The target is an SRPBCC family protein from the Patescibacteria group.

Target sequence: MIKVAKVGSSISINKPIEEVFDYTASPFNGPAFIPNLMENTNINPEKPGVGQTFNWRFNLAGLDLTGNGVGTKYERPHLAEIKTTGGGESIWTYKFNEKDGGTKVTIEVEYKLPEGVLKKVTNPPVIDKLNQHSAEEMLKNLKVILEESS

Starting minibinder sequence: MTIRELAERIVDEYEADGGNDWPALFLELIQALTDYEEENDDDGVDDDDFFEFYRSLSEALREVKRSR

Structure prediction before any mutation:
């Protein structure tokens, strides 16, 4: 597999770190804040943690794509990491730090695509631009959801 | 070439060897976005225009898929 890029973005959310962490790290909530994620199903066990697995369904431009996810790190309330598979591999790392009475959330995304199909991909900056945009949209959605829930 | 014609080409190539092939669809989308950015790079690429193109192309892809 060719490693494409690792990008990251951060936002400040005016809510306690445990509340922000618990919302973000649960696969049950993913469809609410992750653009184009339609559902996560077969979430097992229901409590988040290392080894929690689920199936995801993603809508890319009207086409339903499916795959798997597994929790790979879980250090409440500061760190959650999920590895996803299905057409490629992605590692999604969520970091949480208390700051100024609220929570700073950082998302880092590492995306790996199959080598045989991707030998012709010539423009990493476009891929980085898309991944950066996605991370930023996720963070904006989280902020709206969490700050409007009280 | 119109956005609709581009979307039809992308869907045709996505469906050529199967309808749930992430790498093929992703490659076609990445290539279309790369071509768009190269054609408009002379003036310092405007991210708003880039993502409007991405949104328009995604909607066109959705409409083509629905029509088939």
């Amino acid at each position: 597999m060719i490693k494409v890029a690792k990008v990251g973005s951060s936002i400040s959310i005016n809510k306690p770190i445990e509340e922000v962490f618990d919302y973000t790290a649960s696969p049950f909530n993913g469809p609410a804040f992750i653009p184009n994620l339609m559902e996560n199903t077969n979430i097992n066990p229901e409590k988040p943690g290392v080894g929690q697995t689920f199936n995801w369904r993603f809508n890319l431009a009207g086409l339903d794509l499916t795959g798997n996810g597994v929790g790979t790190k879980y250090e409440r309330p500061h760190l959650a990491e999920i590895k996803t598979t299905g057409g490629g591999e992605s590692i999604w790392t969520y970091k949480f730090n208390e700051k100024d009475g609220g929570t700073k959330v950082t998302i880092e995304v590492e995306y790996k695509l199959p080598e045989g199909v991707l030998k012709k991909v010539t423009n990493p900056p476009v891929i980085d631009k898309l991944n950066q945009h996605s991370a930023e949209e996720m963070l904006k959605n989280l902020k709206v959801i969490l700050e409007e829930s009280s | 070439m119109t956005i609709r014609e581009l979307a039809e080409r992308i869907v045709d190539e996505y469906e050529a060897d199967g309808g749930n092939d992430w790498p093929a669809l992703f490659l076609e989308l990445i290539q279309a976005l790369t071509d768009y950015e190269e054609e408009n790079d002379d003036d310092g690429v405007d991210d708003d225009d880039f993502f409007e193109f991405y949104r328009s192309l995604s909607e066109a892809l959705r409409e083509v898929k629905r029509s088939r």

All structures and binding effects described here are computed predictions, not measurements.

## Variant 1: F26K+D47E

Carrying F26K+D47E, the binder is predicted to attach to the target less firmly. In the starting design, Phe26 on helix 2 rests against target Leu113 and Ile127, and Asp47 on helix 3 forms a salt bridge with target Lys129. The variant cannot be placed reliably, so its contacts are unknown. Burying a lysine among hydrophobic residues is a plausible cost, though neither substitution is tested alone. The starting design remains the parent sequence.

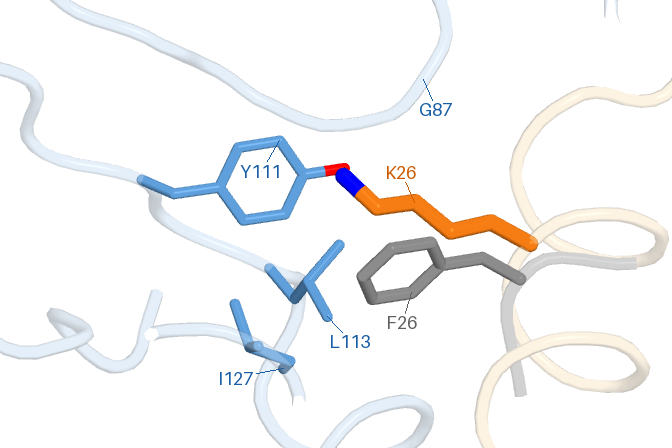
F26K near target Gly87, Tyr111, Leu113 and Ile127, with the old side chain in gray, the new one in orange and target residues in blue. Dashes in these pictures mark polar contacts in a single prediction; only those that persist from model to model count as bonds in the text.

## Variant 2: Y54H+R62H

The Y54H+R62H variant is expected to bind the target worse. Both positions lie on binder helix 3, where Tyr54 meets target Leu130 and Arg62 meets target Gly62. The shorter histidines may fail to replace these contacts, but there is no dependable model of the complex to check this against. The parent sequence is kept.

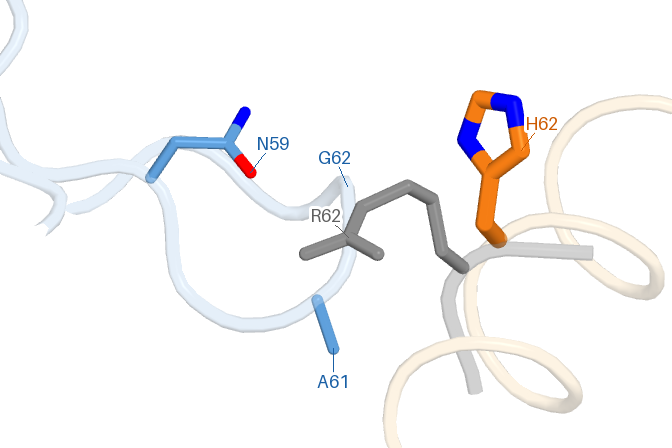
R62H beside target Asn59, Ala61 and Gly62.

## Variant 3: L25F

The predicted outcome of L25F is a large gain in binding. Leu25, on binder helix 2, lies against target Leu60 and Leu63; phenylalanine keeps both and also reaches target Ala61. Elsewhere, binder Ile30 picks up target Val126, and binder Arg62 picks up target Ala61. The broad ring probably covers this hydrophobic patch more fully than leucine does. This variant becomes the parent sequence.

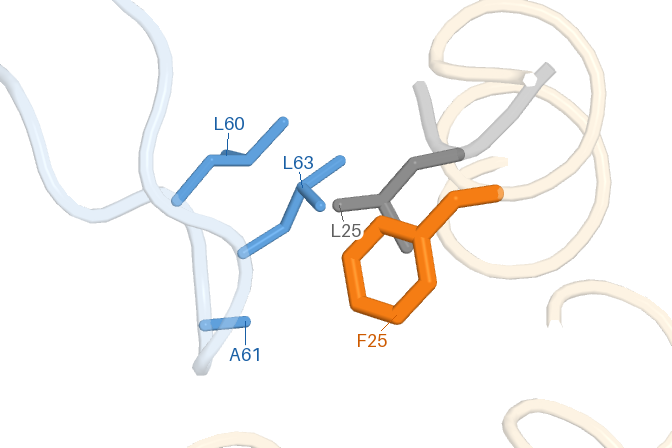
L25F with target Leu60, Ala61 and Leu63.

## Variant 4: R62A+K65L

Where R62A+K65L is made, computed affinity is preserved. On binder helix 3, Arg62 hydrogen-bonds to target Asn36 and Asn59 and leans on target Ala61 and Gly62. Alanine loses the bonds and only grazes the latter pair. Binder Leu65 keeps the lysine's contact with target Gly62 and adds target Leu63, while binder Phe26 gains target Leu60. Either the added packing offsets the lost bonds or neither matters much. The pair is not carried forward.

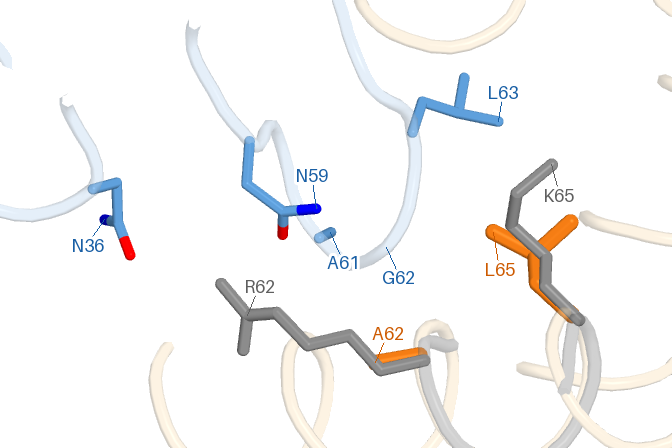
R62A+K65L with target Asn36, Asn59, Ala61, Gly62 and Leu63.

## Variant 5: F26Y+R62A

With F26Y+R62A, the binder is expected to hold the target less firmly. Binder Phe26 sits against target Leu113, Val117 and Ile127, whereas the tyrosine only brushes target Leu60, Val117 and Ile127. Binder Ala62 again gives up the arginine's hydrogen bonds, and binder Pro23 loses its packing against target Val117. Loosening two areas at once may explain the loss, but the blame cannot be divided. The parent sequence stands.

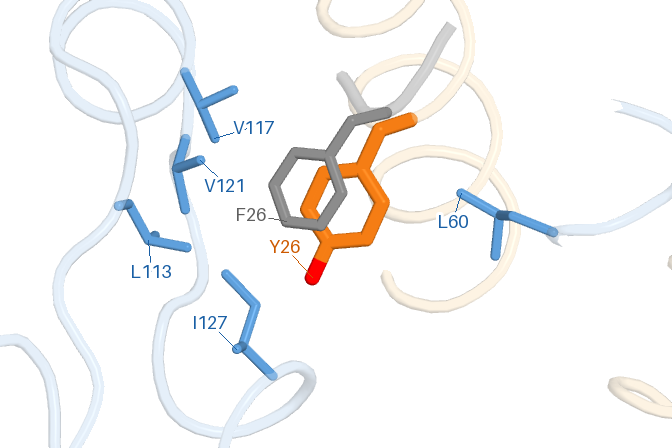
F26Y among target Leu60, Leu113, Val117, Val121 and Ile127.

## Variant 6: F26Y+L27A

The F26Y+L27A variant is predicted to bind the target better. This time binder Tyr26 settles against target Leu60, Val117 and Ile127, leaving behind the phenylalanine's contact with target Leu113. Next to it on helix 2, Leu27 touches target Val117, Lys120 and Val121, and alanine retains only Lys120. Binder Ile30 gains target Val121.

A smaller neighbour may give the tyrosine room to seat, which would fit its looser contacts in variant 5. L27A could also be helping on its own. Both substitutions enter the parent sequence.

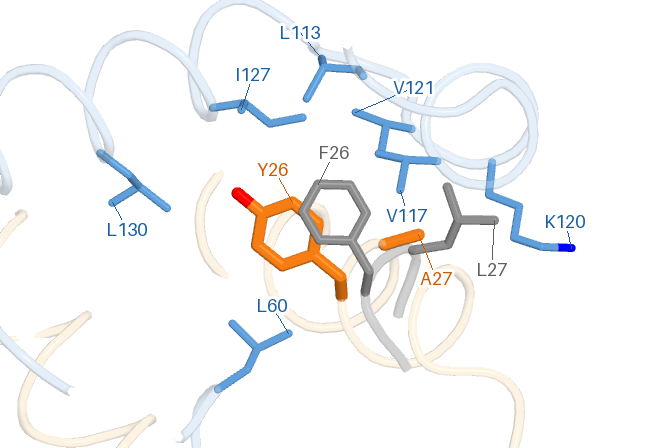
F26Y+L27A with target Leu60, Leu113, Val117, Lys120, Val121, Ile127 and Leu130.

## Variant 7: F25Y+E37M

The computed outcome of F25Y+E37M is a gain in binding. Binder Tyr25 keeps the ring's contacts with target Ala61 and Leu63 and adds a hydrogen bond to the backbone of that alanine. Farther along helix 2, Met37 trades the glutamate's salt bridge with target Lys129 for packing against target Val126. Binder Gln31 now touches target Thr122 and hydrogen-bonds to its backbone, and binder Phe50 reaches target Val126.

Tyrosine plausibly suits a patch where hydrophobic side chains flank accessible backbone, although this variant alone cannot separate the two substitutions. Both are carried forward.

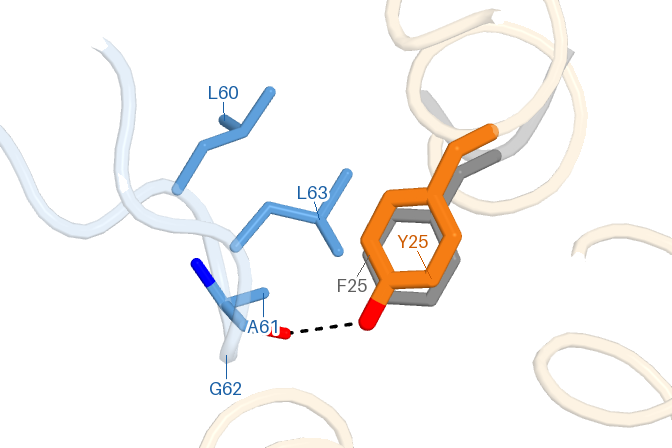
F25Y with target Leu60, Ala61, Gly62 and Leu63.

## Variant 8: A32T

With A32T in place, modelled affinity is about the same. Neither alanine nor threonine at this helix 2 position makes a lasting contact with the target. Binder Leu33 and Thr34 lose their respective contacts with target Val126 and Asn123, apparently at little cost. The parent sequence keeps Ala32.

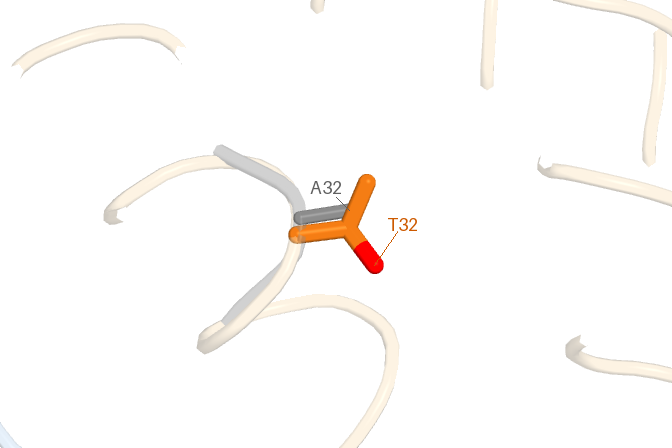
A32T, with no target residue near enough to be drawn.

## Variant 9: L61I

Carrying L61I, the binder is predicted to attach far less firmly. Leu61, on binder helix 3, touches target Ala61, and isoleucine adds target Gly62 and Leu63. Other contacts appear too: binder Tyr14 with target Leu65, binder Pro23 with target Gly87, and a hydrogen bond from binder Tyr25 to the backbone of target Leu60.

However, binder Tyr25, Tyr26 and Gln31 lose their packing against target Ala61, Val117 and Thr122, respectively. Isoleucine branches closer to the backbone and favors helices less than leucine, so it may shift how the whole binder sits. Extra contacts need not mean a better fit. The parent sequence keeps Leu61.

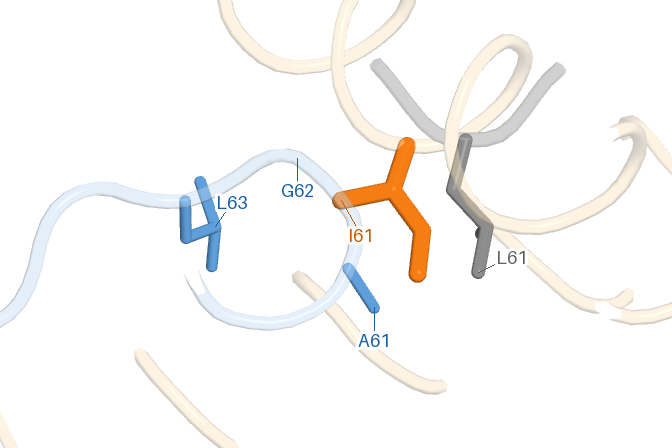
L61I beside target Ala61, Gly62 and Leu63.

## Variant 10: M37E

The M37E variant is expected to bind the target about as well as the parent sequence. This reversion on binder helix 2 gives up packing against target Val126 and restores the salt bridge with target Lys129. The two interactions seem interchangeable, which points to F25Y as the main source of the gain in variant 7. The parent sequence keeps Met37.

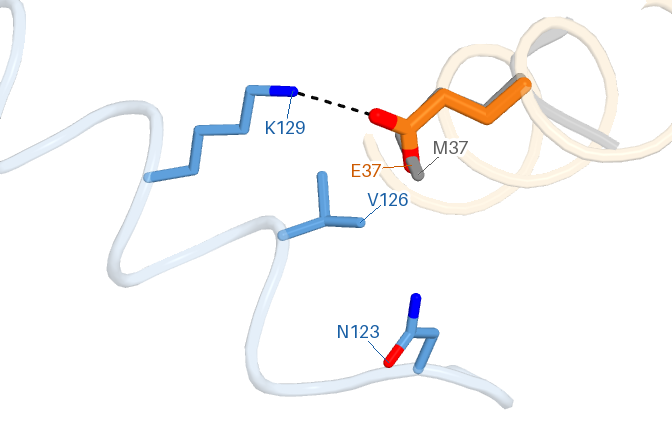
M37E with target Asn123, Val126 and Lys129.

## Variant 11: Y25G+F51L

The predicted outcome of Y25G+F51L is a large loss of binding. Glycine at binder position 25 loses the packing against target Ala61 and Leu63 along with the backbone hydrogen bond, and may also destabilize helix 2. On helix 3, Phe51 spans target Lys129, Leu130 and His133, while leucine reaches only His133.

Binder Tyr26 also parts from target Val117 and Ile127, and binder Arg62 from target Gly62. New contacts from binder Tyr14, Trp22 and Met37 do not compensate. Earlier variants make the missing Tyr25 ring a likely cause, but F51L may contribute. Neither substitution is kept.

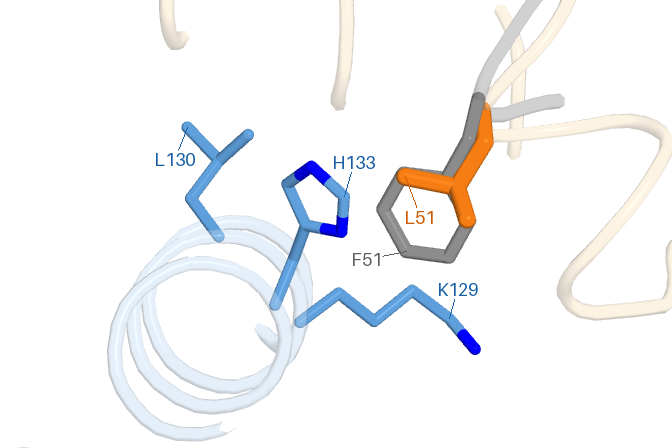
F51L with target Lys129, Leu130 and His133.

## Variant 12: Y54K

Where Y54K is made, computed affinity falls steeply. Tyr54, on binder helix 3, covers target Leu130, and the variant yields no trustworthy bound arrangement. A flexible, charged side chain is probably a poor partner for that leucine. A need for a large, mostly nonpolar ring would also fit variant 2, which includes histidine here. The parent sequence keeps Tyr54.

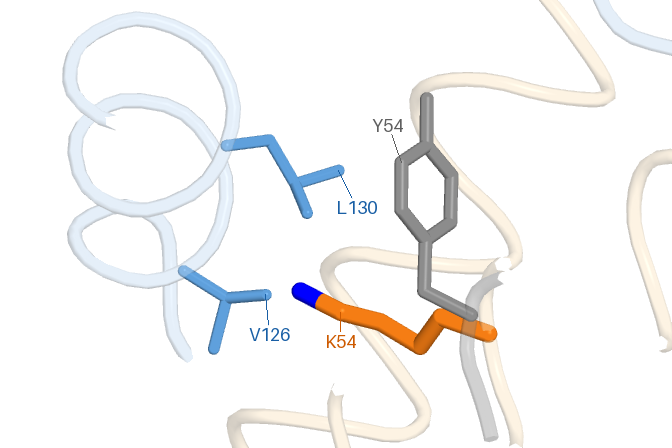
Y54K laid onto the parent sequence's pose, near target Val126 and Leu130.

## Variant 13: W22L+S58F

With W22L+S58F, the binder is expected to attach less firmly. Trp22, on binder helix 2, bridges target Leu65, Gly87 and Pro114; leucine keeps only Leu65. On helix 3, Phe58 presses against target Ala61, which the serine scarcely reaches. Binder Pro23 and Ala24 gain target Gly116 and Lys120, respectively, but packing is lost between binder Tyr25 and target Ala61 and between binder Phe50 and target Val126. Losing the wide indole, crowding Tyr25, or both could be responsible. The pair is dropped.

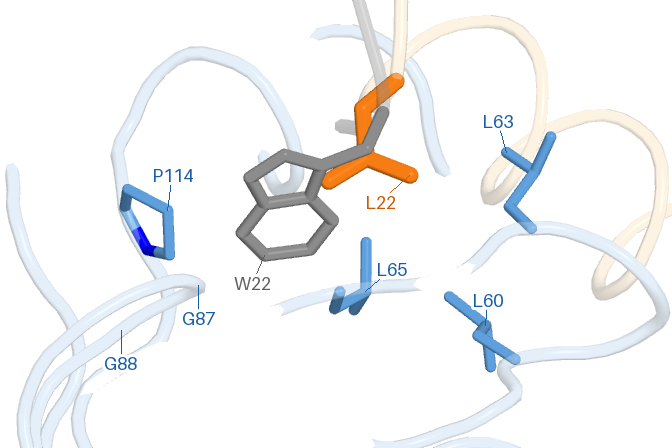
W22L with target Leu60, Leu63, Leu65, Gly87, Gly88 and Pro114.

## Variant 14: P23A+F50L

The P23A+F50L variant is predicted to bind about the same. Proline and alanine at position 23 of binder helix 2 both just skim target Val117. Phe50, on helix 3, contacts target Val126, Lys129 and Leu130, whereas leucine makes only a faint contact with Lys129. The contacts do not explain why this costs so little. The parent sequence is unchanged.

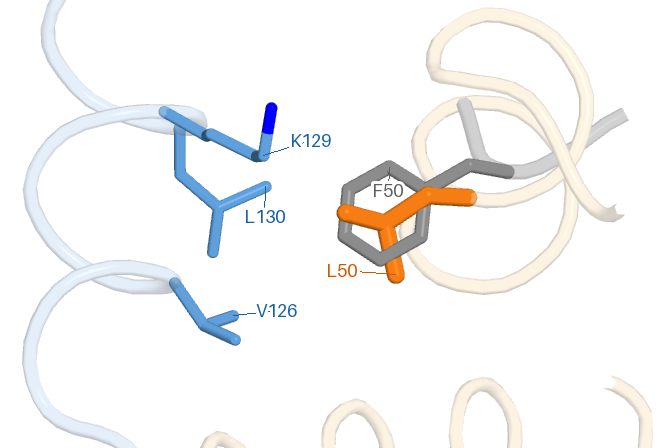
F50L with target Val126, Lys129 and Leu130.

## Variant 15: I30V+K65S

The modelled outcome of I30V+K65S is no real change in binding. Val30, on binder helix 2, keeps the isoleucine's contacts with target Val121, Val126 and Ile127. Ser65, on helix 3, loses target Leu63 and hardly reaches target Gly62. Binder Tyr25, Leu33 and Thr34 also lose packing against target Ala61, Val126 and Asn123, respectively, without evident penalty. Together with variant 4, this suggests that binder position 65 is permissive. Neither substitution is adopted.

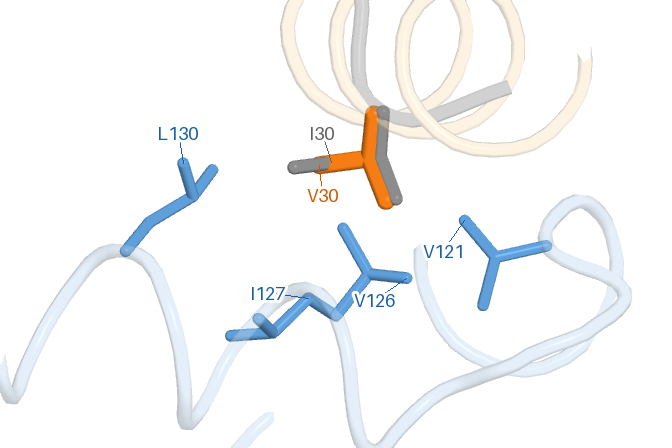
I30V with target Val121, Val126, Ile127 and Leu130.

## Variant 16: Y14F+A27D

Where Y14F+A27D is made, predicted affinity drops. On binder helix 1, Phe14 touches target Leu63 as the tyrosine does. Binder Asp27 keeps target Lys120 and adds both packing and a backbone hydrogen bond with target Val121. Meanwhile, binder Gln31 loses its packing and backbone bond with target Thr122, and binder Phe50 loses target Val126. Aspartate may engage this target loop at Gln31's expense, though a cost from Y14F cannot be excluded. The parent sequence is retained.

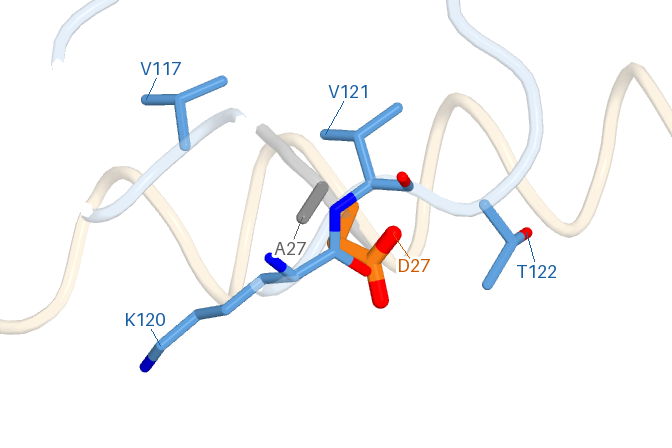
A27D with target Val117, Lys120, Val121 and Thr122.

## The resulting design and the target's preferences

The best design is variant 7, which differs from the start by L25Y+F26Y+L27A+E37M. It is predicted to bind far better than the starting design, and its interface is modelled with confidence.

Final sequence: MTIRELAERIVDEYEADGGNDWPAYYAELIQALTDYMEENDDDGVDDDDFFEFYRSLSEALREVKRSR

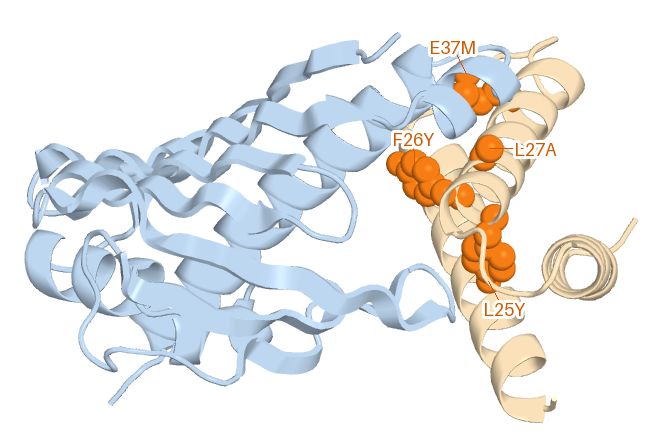
The whole final complex, with the target in pale blue, the binder in pale orange and side chains that differ from the start as orange spheres.

The predictions favor a largely hydrophobic face on binder helices 2 and 3, covering the target from Leu60 to Leu65 and from Val117 to His133. The clearest preference is an aromatic ring at binder position 25, best as a tyrosine that bonds to the backbone of target Ala61. Single substitutions also support keeping binder Tyr54 over target Leu130 and binder Leu61 against target Ala61.

Evidence from paired substitutions is less direct. In the binder, it favors Tyr26 beside a small Ala27, large aromatics at positions 22 and 51, and Gln31 placed to bond with target Thr122. Binder position 37 accepts methionine or glutamate, and positions 23, 30, 32, 50 and 65 tolerate the substitutions tried.

The predictions argue against lysine at binder position 54 and isoleucine at 61. With less certainty, they also disfavor glycine at 25, charged residues at 26 or 27, and a smaller side chain at 22 combined with a bulky one at 58.